The target is a Rieske domain-containing protein from unclassified Acidimicrobiaceae.

Target sequence: MAIANQQSGPNPSKEWELLCGVSELENMEATRIEIDDLKLSVSKIDESIYVVSDMCTHANYSLSDGPLHAENLTIECWKHGAQFCLSTGAALTLPATRPLDTFPTEVHGENVYIYLPRKGNNE

Starting nanobody sequence, numbered sequentially: QVQLQESGGGLVQAGGSLRLSCTTSGRISSSGVISWFRQAPGEEREFVGAIILDDGSTDYADSVKGRFTISRDNAKNTFYLQMNSLKTEDTAVYYCAASNTPKNYRGKHMLYWGQGTQVTVSS

Modelled complex:
Amino acid sequence: MAIANQQSGPNPSKEWELLCGVSELENMEATRIEIDDLKLSVSKIDESIYVVSDMCTHANYSLSDGPLHAENLTIECWKHGAQFCLSTGAALTLPATRPLDTFPTEVHGENVYIYLPRKGNNE
Amino acid sequence: QVQLQESGGGLVQAGGSLRLSCTTSGRISSSGVISWFRQAPGEEREFVGAIILDDGSTDYADSVKGRFTISRDNAKNTFYLQMNSLKTEDTAVYYCAASNTPKNYRGKHMLYWGQGTQVTVSS
């Protein structure tokens, strides 16, 4: 559950990590970021920030290389055209059938924080 | 997250050389950047150079081009700033810094900063 404008500054726990500066995100553009072996696609659409796994679930292509569709809030795989919902991760068009992982974010000051599963704690 | 530690600073004669090291704890994002900055007393921190981690490309401030070189040793989680033909104007505290994207590598808003190492160039 991603809430980009939650109250108060970060109380850094092991699950919240620095992702990037707000100024590093361009509107209507996906940015590829790797953290703790996770390959992430970070999209900014107006004031909203969405983070999904960067690898298309149909094939191992970077979703950050494909277009964003602001009206539908989707990201499209450039290779096979599969579209995924940015907010839920749902695979919306074939050939993809499995959803993407999504990751909550919070903005505190000039920084975007991401909630990640703890490494080694359920994995 | 990431911790950075600079070393290798010291006193050196003008015209001499010095190599600074930036050792990282934790994995630096392969989508990211390592930048070097410096700050002389009473001055604002200024960009020195950067290495973009996905392709190894480098960029340098005009004042150090041709004299300073950034390199990395992946086996040691270490980045180097080789400083040649040093001038008294190069006297400063040198900082390494890191971010998870290369978008703002010249800017002062980097996610992670080292403690700094003093370089003093005597005439």

All structures here are computer models, and the effects on binding are predicted from them rather than measured.

I28L+S31T+H109N+L111A is predicted to bind far more weakly than the starting nanobody, which remains the incumbent. Originally, the binder's Ser31 in CDR1 rests against target Ile33 and hydrogen-bonds to the Glu34 backbone. In CDR3, His109 bonds to target Glu110 and Asn111, while Leu111 covers target Leu18 and Cys20. Alanine would cover less of that nonpolar patch, but the variant cannot be placed reliably, so the cause is uncertain.

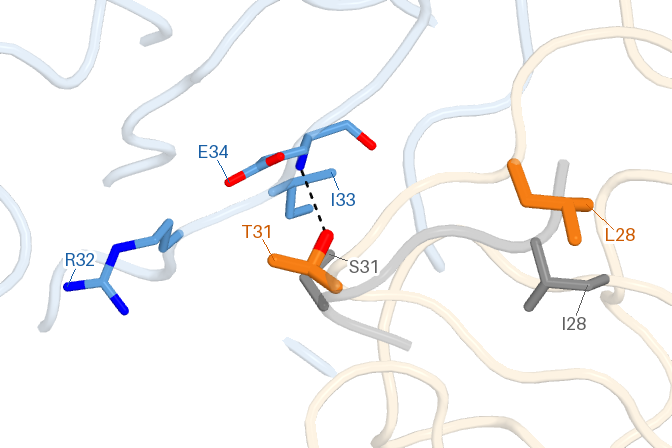
S31T and I28L near target Arg32, Ile33 and Glu34, with old side chains in gray, new ones in orange and target residues in blue. Here and below, any dashes link polar atoms that lie close in one sampled model; the description keeps to bonds found in a majority of the models.

With V33A+I34V+S99G+N104G, predicted affinity falls. Binder positions 33 and 34 have no lasting target contact before or after, and position 99 only grazes target Glu24. Gly104 gives up the hydrogen bond to target Ser23. The binder's Asn100 and Thr101 gain bonds to target Glu24, but Asn100 lets go of the target's Leu18 backbone. The glycines may also make CDR3 costlier to hold in shape.

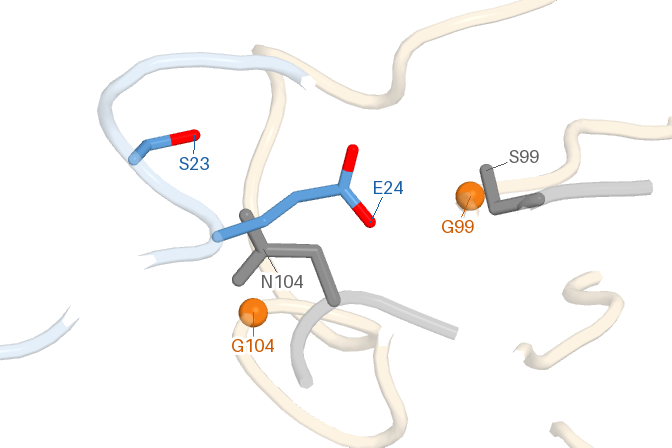
N104G and S99G beside target Ser23 and Glu24.

T101D+H109W is predicted to diminish binding sharply, and it yields no dependable model of the complex. In the incumbent, Thr101 of CDR3 hydrogen-bonds to target Glu24 and leans on Ile33. Aspartate would put a negative charge beside that glutamate, while tryptophan may be too bulky to keep the polar contacts of binder His109.

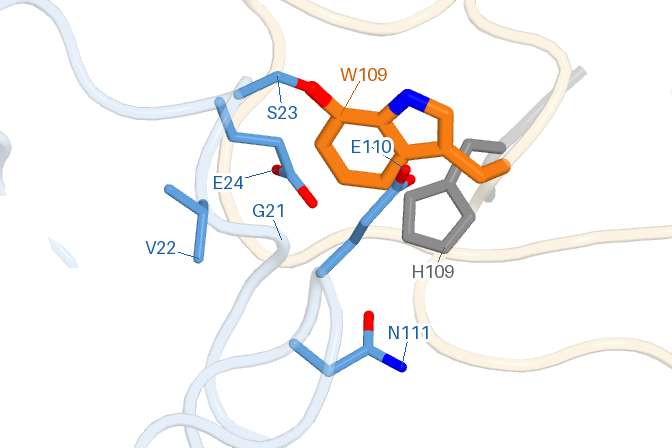
H109W with target Ser23, Glu24, Glu110 and Asn111.

S31W+T101R is predicted to destabilize the complex greatly. Both changes replace small hydroxyl-bearing residues that sit against target Ile33. Arginine could complement target Glu24 in charge, but the added bulk plausibly crowds this spot. The binding geometry is too uncertain to confirm that.

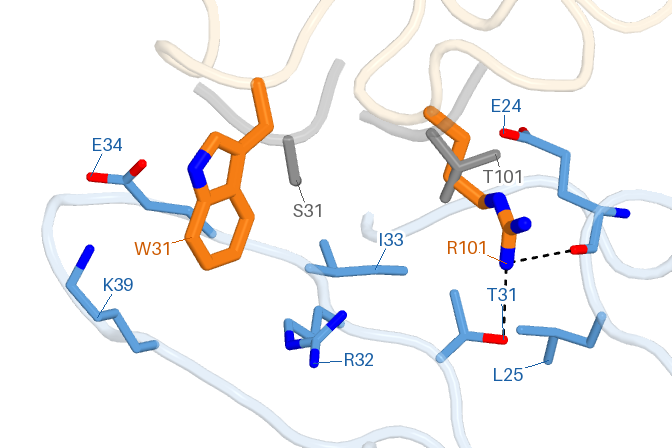
S31W and T101R around target Glu24, Ile33 and Glu34.

I28T+S31T+S99N+L111M is predicted to bind more tightly and becomes the incumbent. Where Ile28 in CDR1 had no stable partner, Thr28 hydrogen-bonds to target Asp36 through both side chain and backbone. The binder's Thr31 keeps the bond to the target's Glu34 backbone and now lies against Arg32, Ile33 and Glu34. In CDR3, Asn99 settles against target Glu24, and the longer, flexible Met111 reaches target Gly21 as well as Leu18 and Cys20.

Elsewhere, binder Gln1, Arg27 and Tyr112 gain hydrogen bonds, while His109 leaves target Glu110 and binder Asn100 loses its bond to target Leu18. The gains apparently outweigh the losses, though no single change can be credited.

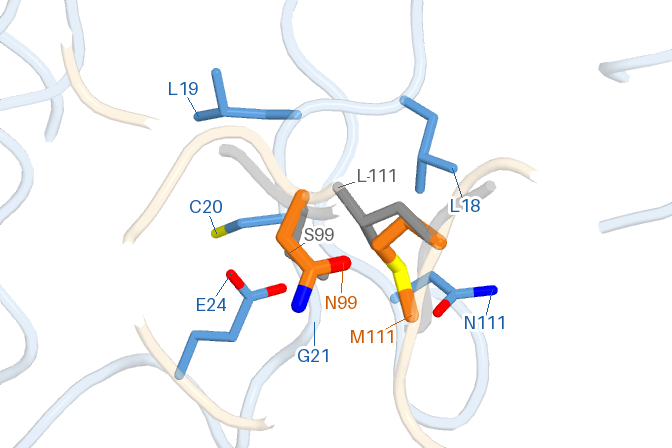
L111M and S99N with target Leu18, Cys20, Gly21 and Glu24.

With P102S+H109N, predicted affinity rises, and both changes are carried forward. The contacts do not explain why: CDR3 position 102 has no persistent partner as proline or serine, and position 109 merely brushes target Ser23 either way.

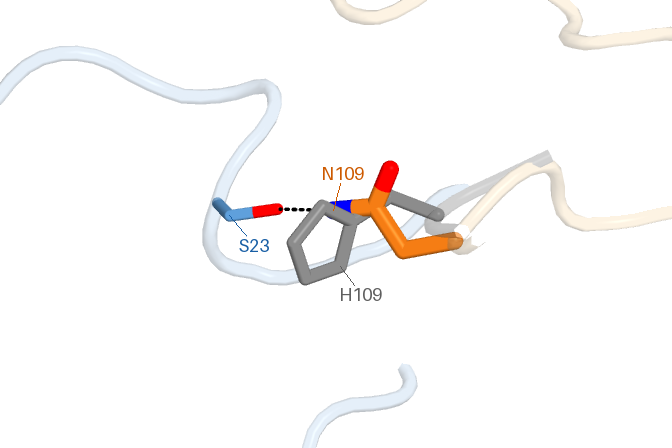
H109N next to target Ser23.

S29Q+N99H+N109Q+M111Q is predicted to bind much worse. New hydrogen bonds do appear, from binder His99 to target Glu24 and from binder Gln111 to the target backbone at Leu18 and Leu19. However, Gln111 gives up methionine's packing against target Cys20 and Gly21. In CDR1, positions 29 and 30 lose their bonds to target Glu34, and Thr28 loses its side-chain bond to target Asp36. The new polar contacts seem a poor trade for these.

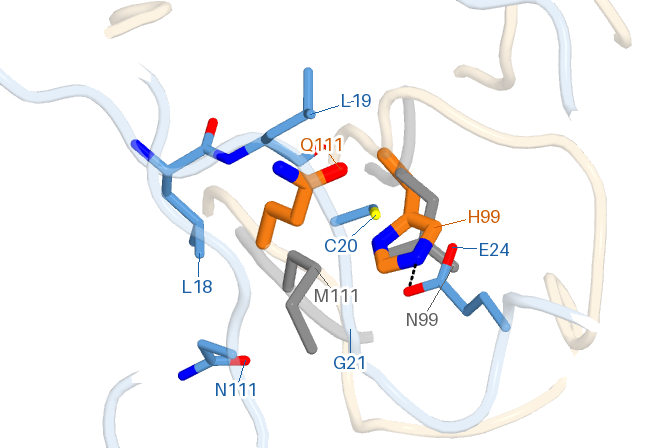
M111Q and N99H near target Leu18, Leu19, Cys20 and Glu24.

For R27W+N100E, predicted affinity falls steeply, with no trustworthy placement on the target. The incumbent's Arg27 in CDR1 forms salt bridges with target Glu17 and Asp36, bonds to the Pro117 backbone and lies along Ile35, Leu116 and Lys119. Tryptophan cannot supply that positive charge. Binder Asn100 bonds to the target's Leu19 backbone, and glutamate would remove its amide donor while adding negative charge near an acidic surface.

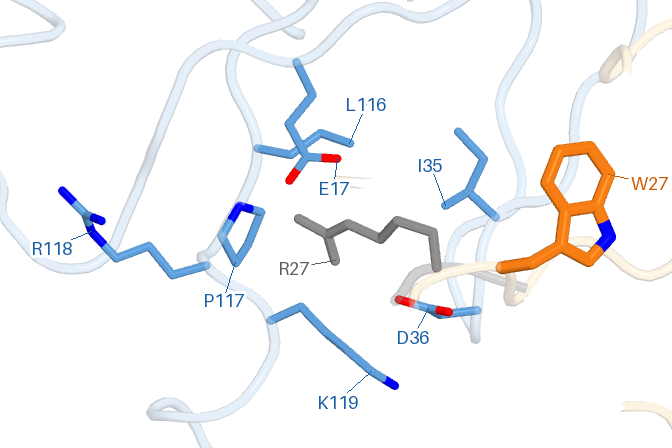
R27W, laid onto the incumbent's pose, among target Glu17, Asp36, Leu116 and Pro117.

N100Y+Y112M is predicted to diminish binding severely. Both original CDR3 side chains hydrogen-bond to the target backbone, Asn100 at target Leu19 and Tyr112 at target Leu18, against which it also rests. A tyrosine ring may not fit where asparagine sat, although the variant gives no reliable structure to check.

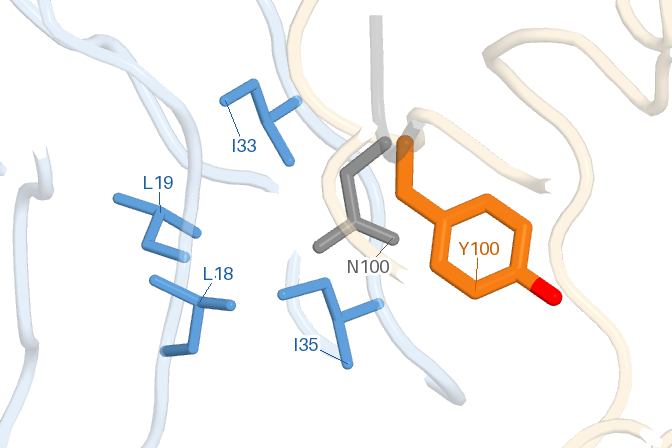
N100Y, superimposed on the incumbent's pose, with target Leu18, Leu19, Ile33 and Ile35.

N99S+N109H, which restores two starting residues, is predicted to bind more weakly. The shorter Ser99 hardly reaches target Glu24, and binder His109 only skims target Glu110. Binder Asn104 also loses its bond to target Ser23, while Met111 shifts from target Gly21 to Leu19. This supports keeping the asparagines as a pair, without showing which matters more.

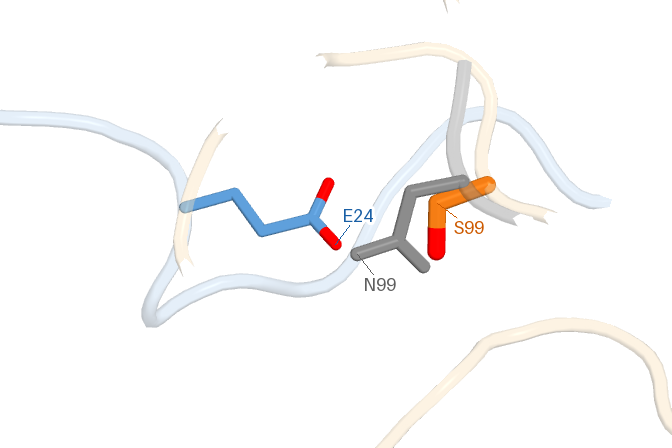
N99S beside target Glu24.

T31I+N100F+T101S+K108G is predicted to destabilize the complex markedly, leaving its arrangement unresolved. The binder's Lys108 has no regular target contact, but the other positions do. Isoleucine removes the hydroxyl near the target's Glu34 backbone, phenylalanine cannot reproduce the bond to target Leu19, and serine offers less surface to target Glu24 and Ile33. Any of these could contribute.

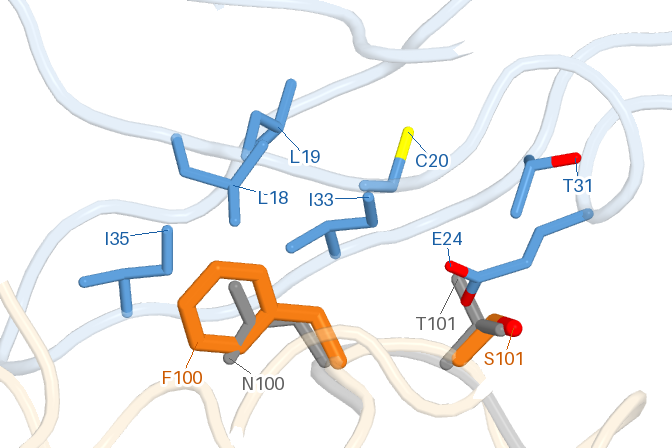
N100F and T101S, laid onto the incumbent's pose, near target Leu19, Glu24, Ile33 and Ile35.

The N100L+M111L design is predicted to bind far worse and has no convincing docked structure. Leucine is close to asparagine in size, but its side chain cannot hydrogen-bond to the target's Leu19 backbone. Since the starting binder accommodates Leu111, suspicion falls on position 100, though losing methionine's reach to target Gly21 may also count.

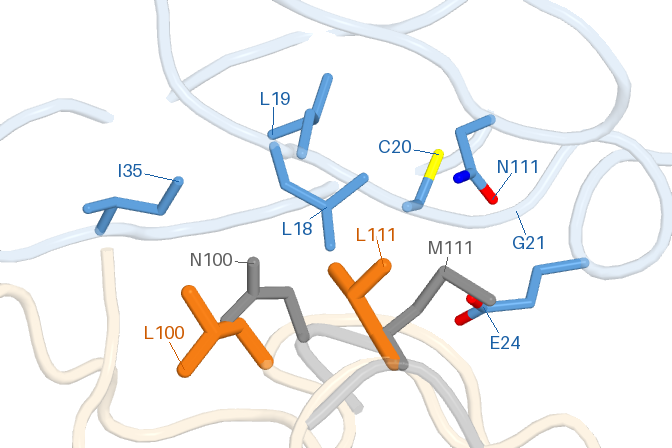
M111L and N100L, overlaid on the incumbent's pose, with target Leu18, Leu19, Cys20 and Gly21.

T28R+N104H is predicted to diminish binding. Binder Arg28 keeps the backbone bonds to target Asp36, but loses threonine's side-chain bond and forms no salt bridge in return. Binder His104 touches target Ser23 without the earlier hydrogen bond, and the binder's Arg27 and Asn99 lose some packing. Placing opposite charges near each other does not ensure that they pair.

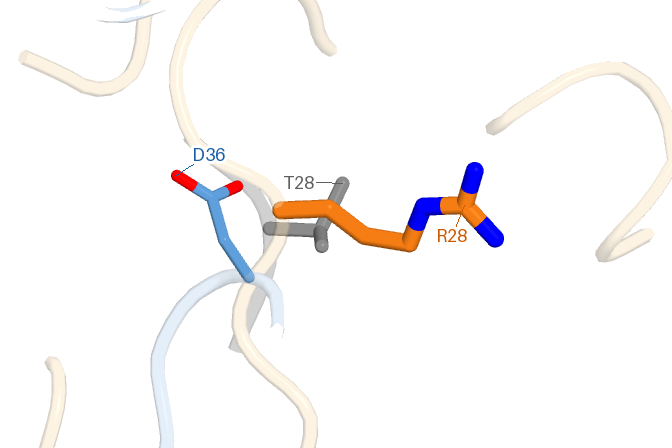
T28R next to target Asp36.

With S30R+T101Q, the nanobody is predicted to bind more weakly. Its Arg30 exchanges serine's hydrogen bond for a salt bridge with target Glu34, and its Gln101 retains threonine's contacts with target Glu24 and Ile33. The losses lie nearby in CDR3: Asn99 no longer packs against target Glu24, Asn104 loses its bond to target Ser23, and Met111 trades target Gly21 for Leu19. The longer glutamine may be displacing the loop.

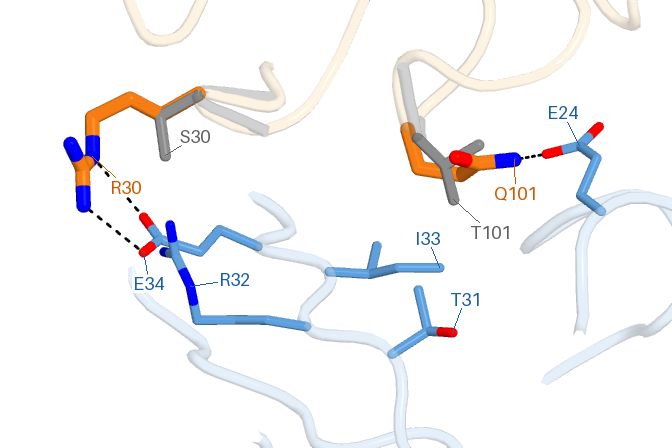
T101Q and S30R with target Glu24, Ile33 and Glu34.

G26Y+R27Y+T28N+N100L is predicted to bind far worse, and its position on the target cannot be pinned down. Binder Gly26 only grazes target Asp36 and Lys119, but tyrosine at position 27 cannot form arginine's salt bridges to target Glu17 and Asp36. Asparagine at 28 may disturb the bonds to target Asp36, and leucine at 100 again lacks the amide that bonds to the target's Leu19 backbone. Both loops probably lose an anchor at once.

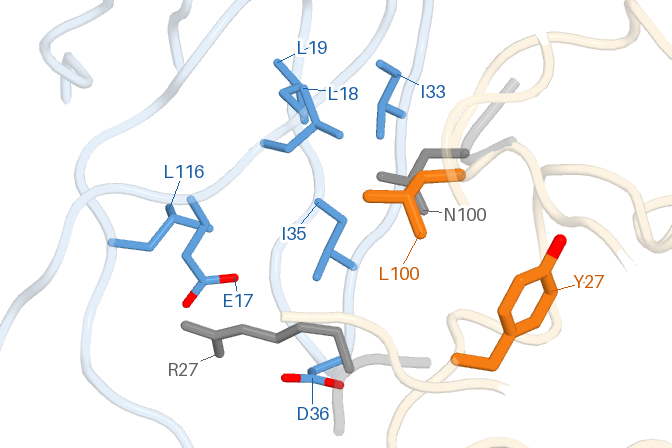
R27Y and N100L, laid onto the incumbent's pose, with target Glu17, Leu19, Ile35 and Asp36.

S30R+Y112F is predicted to boost binding, making this design the incumbent. Binder Arg30 again forms the salt bridge with target Glu34, now with a hydrogen bond between their backbones too. Binder Phe112 stays against target Leu18 without tyrosine's hydrogen bond. The binder also gives up Gln1's packing against target Glu17 and Thr28's side-chain bond to target Asp36. The charge pair plausibly helps when Thr101 is retained, but neither change is tested alone.

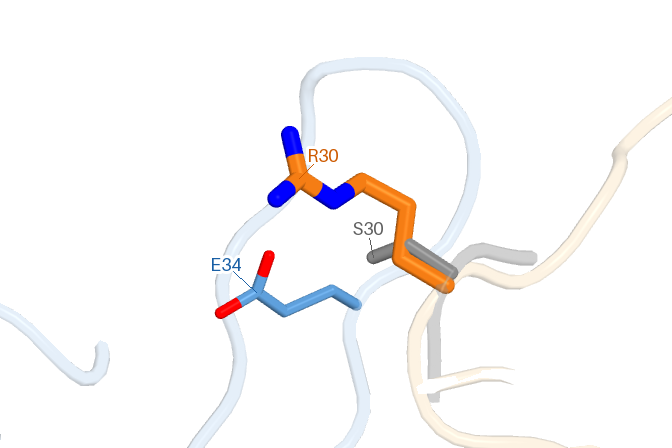
S30R beside target Glu34.

The best design overall carries I28T+S30R+S31T+S99N+P102S+H109N+L111M+Y112F. It is predicted to bind far more tightly than the starting nanobody, and its interface is modelled with confidence.

Final sequence: QVQLQESGGGLVQAGGSLRLSCTTSGRTSRTGVISWFRQAPGEEREFVGAIILDDGSTDYADSVKGRFTISRDNAKNTFYLQMNSLKTEDTAVYYCAANNTSKNYRGKNMMFWGQGTQVTVSS

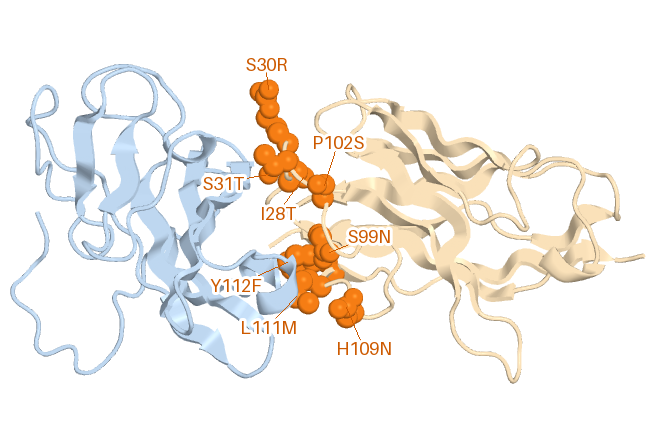
The whole final complex, with the target in pale blue, the binder in pale orange and the side chains that differ from the start as orange spheres.

Against this target, the predictions favor a CDR1 that complements the acidic surface: Arg27 paired with target Glu17 and Asp36, and Arg30 paired with target Glu34. Around them, the small hydroxyl-bearing Thr28, Ser29 and Thr31 follow the target from Arg32 to Asp36. In CDR3, they favor compact, neutral polar residues: Asn99 and Thr101 at target Glu24, Asn100 at the target's Leu19 backbone and Asn104 at target Ser23. Nonpolar Met111 covers target Leu18, Cys20 and Gly21, with Phe112 joining it on Leu18.

The predictions argue against replacing binder Arg27, Asn100 or Thr101, putting bulky nonpolar residues at binder position 31, or making binder position 111 small or polar. Every design doing so is predicted to bind worse, although each also carries other changes.